A tryptophan, grouped with a phenylalanine and a pair of cysteines, formed a nonpolar patch in an otherwise largely polar site on the target, a bacterial CENP-V/GFA domain-containing protein. Every structure and binding outcome here was computed, and none came from an experiment.

Target sequence: MLTGGCLCGDIRYEAGAGAMHQSACHCSMCRRASGAPFVAWFSVPRANFRWLQGQPATYVSSEHGKRSFCPRCGTQLMFKDDRYADEVDLTTCSLDEPGRFAPQSHIYTATQVEWVRLADGLPRYAGSRDAVSAGA

Starting nanobody: QVQLQESGGGLVQAGGSLRLSCAASGYTSSSYDYGWYRQAPGKEREFVAAIDIDGGTYYADSVKGRFTISRDNAKNTVYLQMNSLKPEDTAVYYCAAYEPHHDREDYWGQGTQVTVSS

Co-folded model of the target and the binder:
Amino acid sequence: MLTGGCLCGDIRYEAGAGAMHQSACHCSMCRRASGAPFVAWFSVPRANFRWLQGQPATYVSSEHGKRSFCPRCGTQLMFKDDRYADEVDLTTCSLDEPGRFAPQSHIYTATQVEWVRLADGLPRYAGSRDAVSAGA
Amino acid sequence: QVQLQESGGGLVQAGGSLRLSCAASGYTSSSYDYGWYRQAPGKEREFVAAIDIDGGTYYADSVKGRFTISRDNAKNTVYLQMNSLKPEDTAVYYCAAYEPHHDREDYWGQGTQVTVSS
Repeated sequence: MLTGGCLCGDIRYEAGAGAMHQSACHCSMCRRASGAPFVAWFSVPRANFRWLQGQPATYVSSEHGKRSFCPRCGTQLMFKDDRYADEVDLTTCSLDEPGRFAPQSHIYTATQVEWVRLADGLPRYAGSRDAVSAGA
Repeated sequence: QVQLQESGGGLVQAGGSLRLSCAASGYTSSSYDYGWYRQAPGKEREFVAAIDIDGGTYYADSVKGRFTISRDNAKNTVYLQMNSLKPEDTAVYYCAAYEPHHDREDYWGQGTQVTVSS
């Protein structure tokens, strides 16, 4: 059972078993939304997720994407793609124990910030983690 | 369903220029990031350039200063201006499109051949 929340403590969540898709995203929206050069994410089945405390604000960031964050402190918490309603993405560093869920890949490296140097040996995808299969 | 069509490839002498176009259909192109990639025979596909929805541009070190990516959202078209071409730039060039952060579905064109002769 995973727990996490925002910086100020107003928003808390619980995420059950089934963590998947642990990735670091370099896209321009993740960078701008967080002020960081990339953001680590993991996904869980929606059925395994619940808010324990507080109500996040939501911003519709693209045609299919919604981002949830704490309206008081700004911590980015969740991303949802309305085409994949059965899962939600959570920011790894909003976990109480973020070290348990290291990224397994880098996604959207096509828009990676030039001064970021990656030496972890993980797979790199120019777009989504399905990019090669969608392009093949 | 997004569809991409590249054009503008061909045979060119070293030091010459080409302009590639990528025409997009099936959606509003202003909602997508675009990238150009290339694949030479016997090599893996490699990143060349990208342009994000805010107009930010990104280049591989090997093409920086020689190639320029741009977009014309009114025409749903992305361009790659390639100057000072070298034989090492010979490859099939592919256009790709994706919504930022979305974990699935990227769209790719069929590719256009660029050949730079010495």

All mutations were in the nanobody, each made on the baseline, meaning the best design so far.

## Design 1: A50D, E99Y

Binder A50, in CDR2, lay against target A110, while E99, in CDR3, formed a salt bridge with target R83. The predicted outcome for target engagement was a loss. D50 still met target A110, and Y99 hydrogen-bonded to target S62, but the salt bridge was gone. Either that or the new charge beside an alanine may have been responsible.

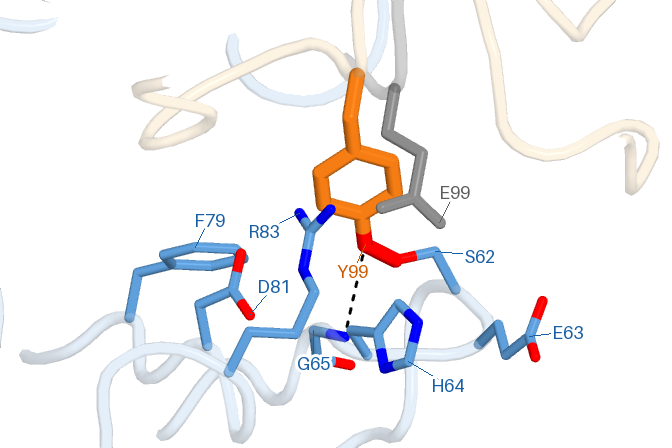
E99Y, with the old side chain gray, the new one orange, and target residues including S62 and R83 blue. Each close-up shows one of several predicted models, with close polar atoms joined by dashes; the text follows the consensus of the predictions, so the two can differ.

## Design 2: Y58E, D106L

Binder Y58, in CDR2, hydrogen-bonded to target R31, and D106, in CDR3, to target S128. Binding-wise, the variant was predicted to be severely impaired. No reliable complex emerged, so contacts could not explain the result, although leucine cannot make aspartate's side-chain hydrogen bonds.

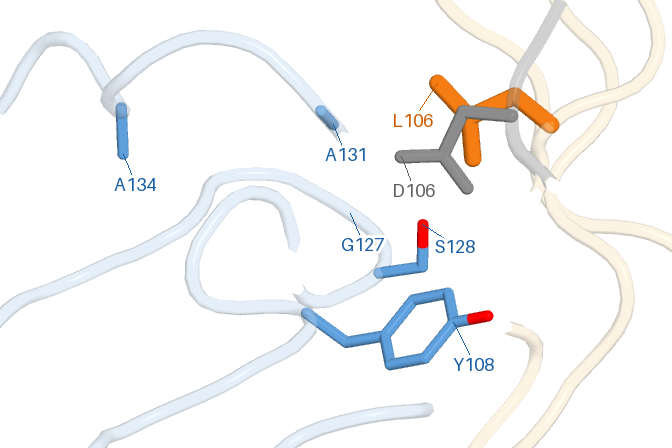
D106L with target G127, S128 and A131.

## Design 3: D103P, Y107D

In CDR3, D103 held target R129 through a salt bridge and a backbone hydrogen bond, while Y107 grazed target R83. In the model, this variant looked like a worse binder than the baseline. P103 kept only its packing against target I107, and D107 found no lasting partner. Proline lacks both a charge and a backbone NH, a plausible cause, though neither mutation was tried alone.

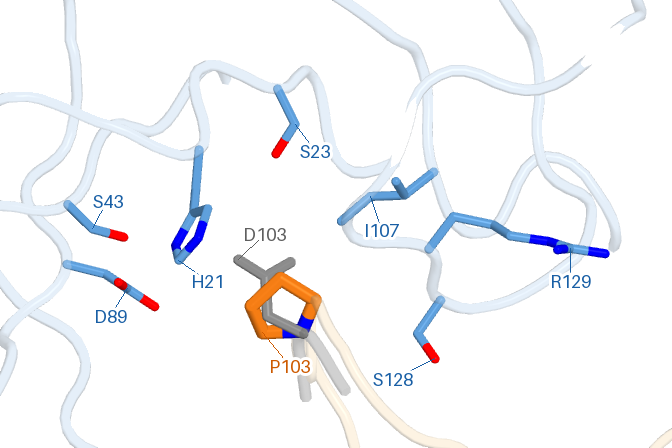
D103P with target D89, I107 and R129.

## Design 4: Y58E

Besides bonding to target R31, the binder's Y58 rested on target T111. Y58E alone was expected to lower affinity. Glutamate made neither contact and lay against target A110 instead. An acid might seem a natural partner for arginine, but it probably lacked the reach and packing surface of tyrosine.

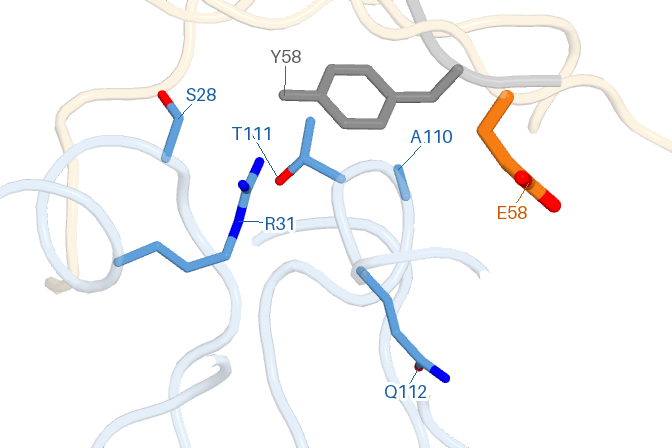
Y58E with target R31, A110 and T111.

## Design 5: Y98W, D106A

In CDR3, Y98 leaned on target Y108, while D106 bonded to target S128 and touched target G127 and A131. The computed outcome was a loss of engagement. W98 preserved the aromatic contact, but A106 had no steady partner. That made the missing aspartate the likelier cause, without clearing the tryptophan.

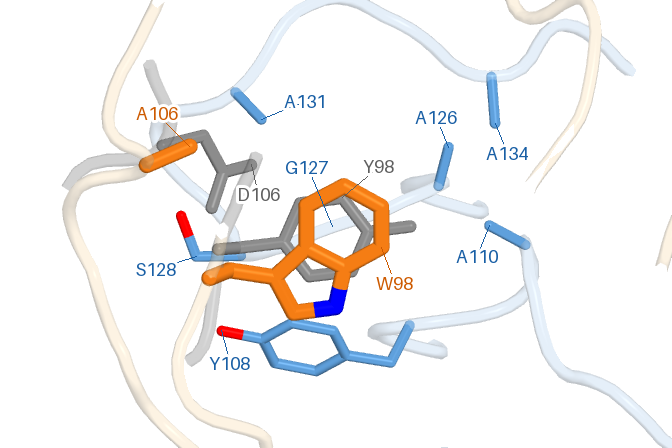
Y98W and D106A with target Y108, G127 and S128.

## Design 6: D106I

This mutation alone replaced the binder aspartate that bonded to both the side chain and backbone of target S128. Predicted binding was greatly impaired, and the nanobody could not be placed with confidence. Together with the leucine and alanine designs, this suggested that position 106 needed a hydrogen-bond acceptor.

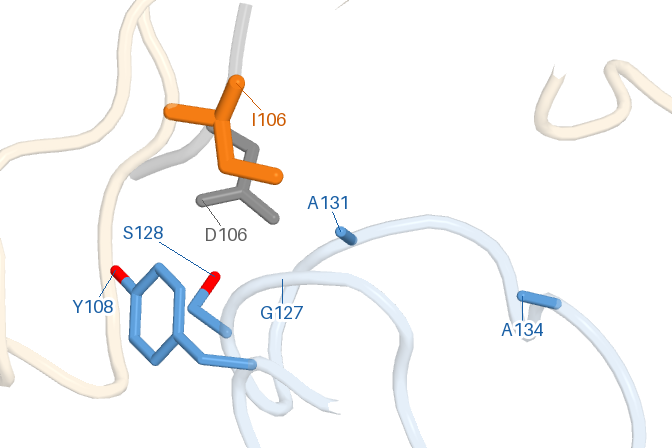
D106I with target Y108, S128 and A131.

## Design 7: P100G

Binder P100, in CDR3, sat against target C27 and M29. The modelled variant looked like a better binder and became the baseline. Glycine itself only brushed the target, but neighboring E99 gained hydrogen bonds to target S62 and H64 and escaped the like charge of target E63. Binder H102 gave up its contacts with that serine and histidine. A more flexible backbone probably let the loop settle differently.

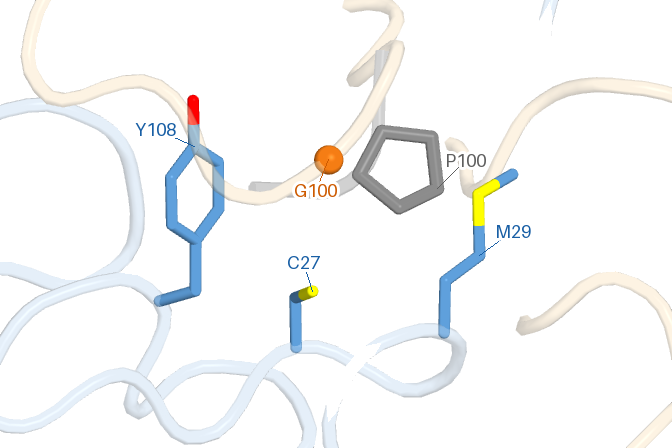
P100G with target C27, M29 and Y108.

## Design 8: E99G

Binder E99 now hydrogen-bonded along the target's S62–H64 loop and still paired with target R83. E99G was expected to reduce affinity. G99 made only glancing contacts, so any added flexibility apparently failed to repay the lost polar bonds.

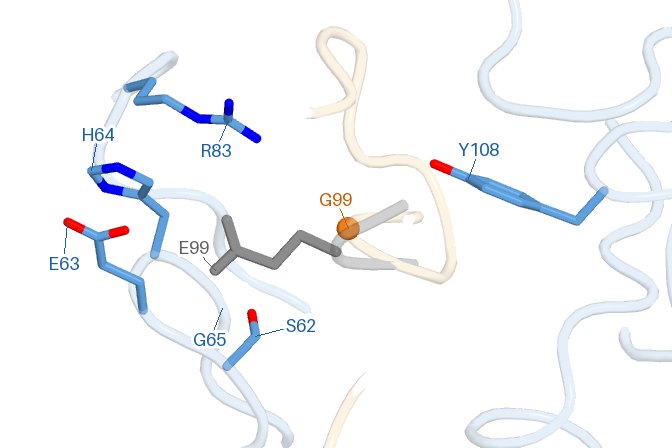
E99G with target S62, H64 and R83.

## Design 9: D54R, Y58F, E99Y, R104V

Binder D54 in CDR2, and E99 and R104 in CDR3, formed salt bridges with target R32, R83 and E87, respectively. Binder Y58 bonded to target R31. The predicted outcome was a large loss. Those bridges vanished, R54 faced the like charge of target R32, and F58 kept its packing but lost the hydrogen bond. Poorer charge matching was a likely cause, though no single mutation could be blamed.

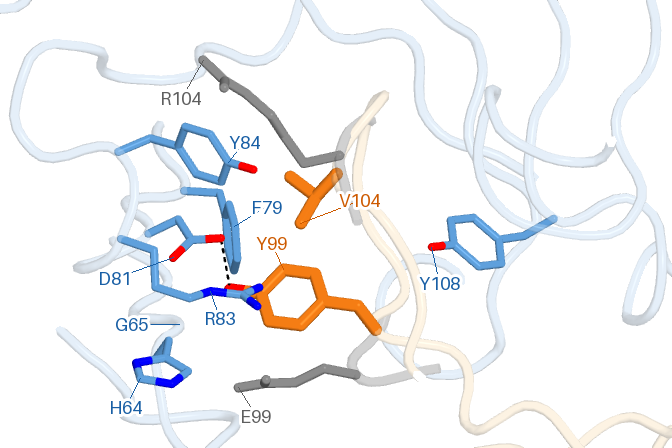
E99Y and R104V with target H64, R83 and Y84.

## Design 10: Y27N, Y32N, D33L, H101F

In CDR1, Y27 skimmed target E63, Y32 hydrogen-bonded to it, and D33 bonded to target S28. In CDR3, H101 occupied the target's nonpolar patch (C25, C30, W41 and F79) and bonded to target D89. Binding-wise, the variant was computed to be much weaker. Without a trustworthy pose, lost CDR1 hydrogen bonds and crowding by phenylalanine both remained guesses.

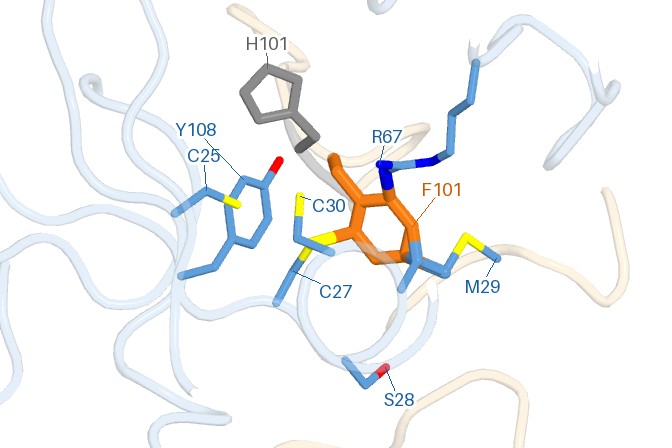
H101F with target C25, C27 and C30.

## Design 11: R104Y

Binder R104 lay on target Y84 and paired with target E87. The modelled variant looked neither better nor worse than the baseline and was not kept. Y104 retained the packing, hydrogen-bonded to target E87 and reached target H21, which may have offset the lost salt bridge.

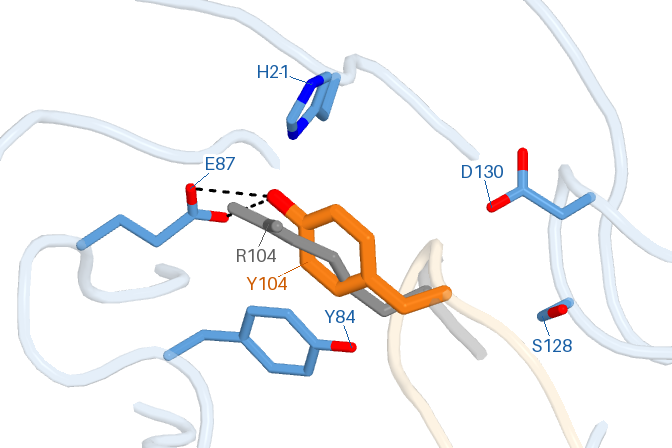
R104Y with target H21, Y84 and E87.

## Design 12: H101P, E105D

Binder H101 sat on the patch around target W41, while E105, also in CDR3, only grazed target Y84, S128 and D130. The pair was expected to raise affinity, and both were carried forward. P101 covered the same patch without bonding to target D89. D105 hydrogen-bonded to target Y84 and, through its backbone, to target R83 and D130. The compact nonpolar ring, the better-connected acid, or both may have helped.

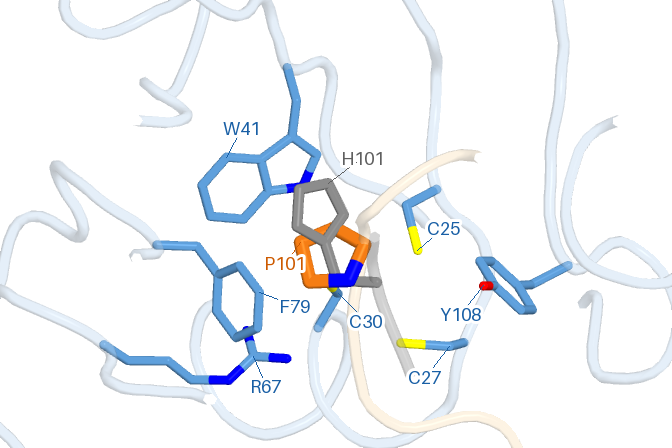
H101P with target C25, C30, W41 and F79.

## Design 13: P101V, H102L

Binder P101 covered the nonpolar patch, while adjacent H102 touched target Y84 and now bonded to target D89. The predicted outcome for engagement was a loss. V101 kept the aromatic partners but missed both cysteines, and L102 put a hydrocarbon against the target's acidic D81. Either poorer coverage or the missing polar side chain could have mattered.

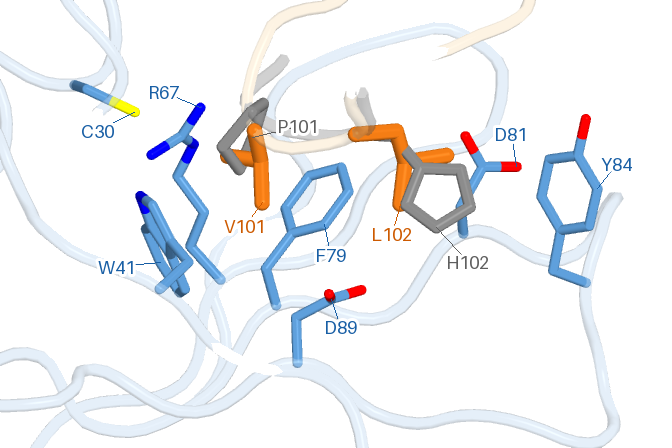
P101V and H102L with target W41, F79, D81 and D89.

## Design 14: E99V

Binder E99 still bridged to target R83 and bonded to target S62 and nearby backbone. Binding-wise, the valine variant was predicted to be impaired. V99 made only faint contacts. As with glycine and tyrosine, losing the carboxylate was the simplest explanation.

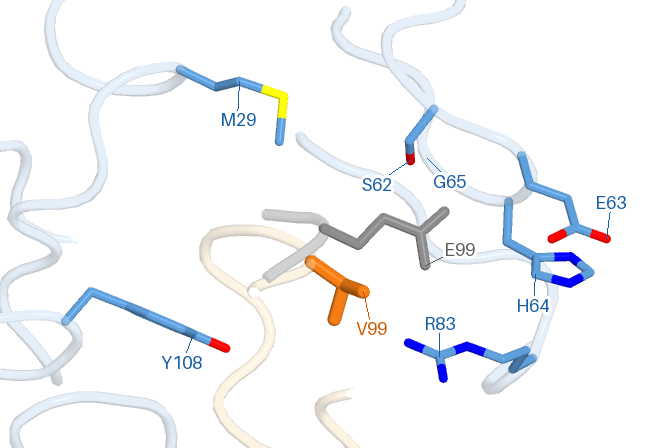
E99V with target S62, G65 and R83.

## Design 15: S31T, D54F, Y98L, H102S

Binder S31, in CDR1, scarcely reached the target, D54 paired with target R32, Y98 rested on target Y108 and G127, and H102 bonded to target D89. The modelled variant looked like a better binder, and all four mutations entered the baseline. T31 stayed peripheral, F54 lay against target S28 and R32, L98 still met target Y108, and S102 hydrogen-bonded to target D81. Aromatic packing may have replaced the salt bridge, and a small hydroxyl may have suited the acidic surroundings, but the contributions could not be separated.

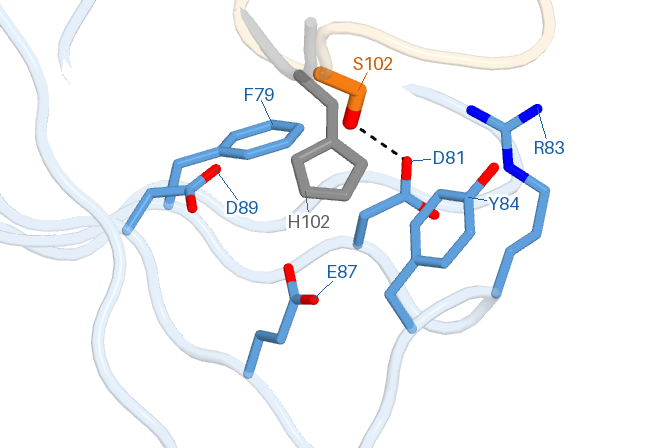
H102S with target D81, Y84 and D89.

## Design 16: T28S, S29I

Binder T28 and S29, in CDR1, had no persistent target contacts. The mutations were expected to leave affinity about the same and were not kept. Neither new side chain engaged the target, probably explaining the indifference.

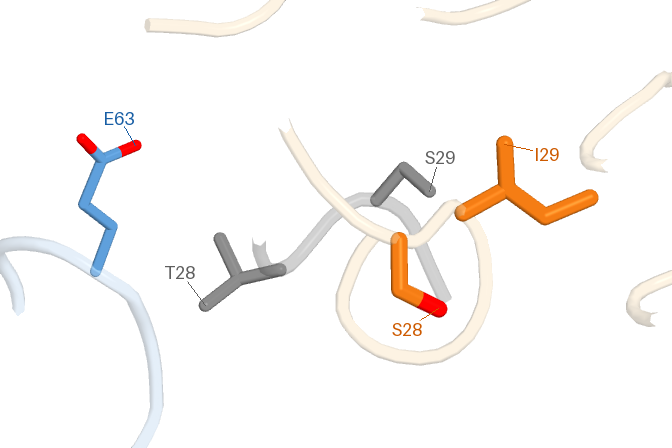
Binder mutations T28S and S29I with target E63.

## The final design

Design 15 was the best overall, combining S31T, D54F, Y98L, P100G, H101P, H102S and E105D. It was predicted to bind far better than the starting nanobody, with a confidently modelled interface.

Final nanobody: QVQLQESGGGLVQAGGSLRLSCAASGYTSSTYDYGWYRQAPGKEREFVAAIDIFGGTYYADSVKGRFTISRDNAKNTVYLQMNSLKPEDTAVYYCAALEGPSDRDDYWGQGTQVTVSS

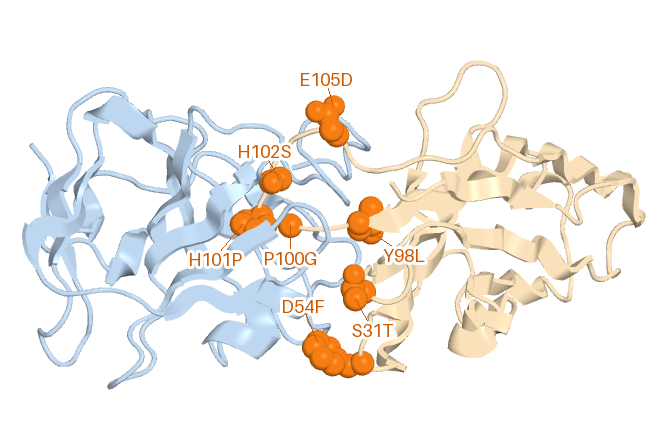
The final complex, with the target pale blue, the binder pale orange, and side chains that differ from the start as orange spheres.

## What the predictions favored

CDR3 carried much of the interface. The predictions favored flexible glycine at binder position 100, glutamate at 99 facing target S62, and aspartate at 106 bonding to target S128. With less certainty, because mutations came together, they favored compact proline at 101 against target W41, serine at 102 near target D81, and aspartates at 103 and 105 for target R129 and Y84. Position 104 accepted arginine or tyrosine, each able to pack and to bond with target E87.

In CDR2, tyrosine at 58 suited target R31 and T111. Phenylalanine at 54, like leucine at CDR3 position 98, supplied packing within a favorable combination. The predictions argued against glutamate at 58 and against stripping the acids from 99 or 106. More tentatively, they disfavored proline at 103 and a positive charge beside target R32.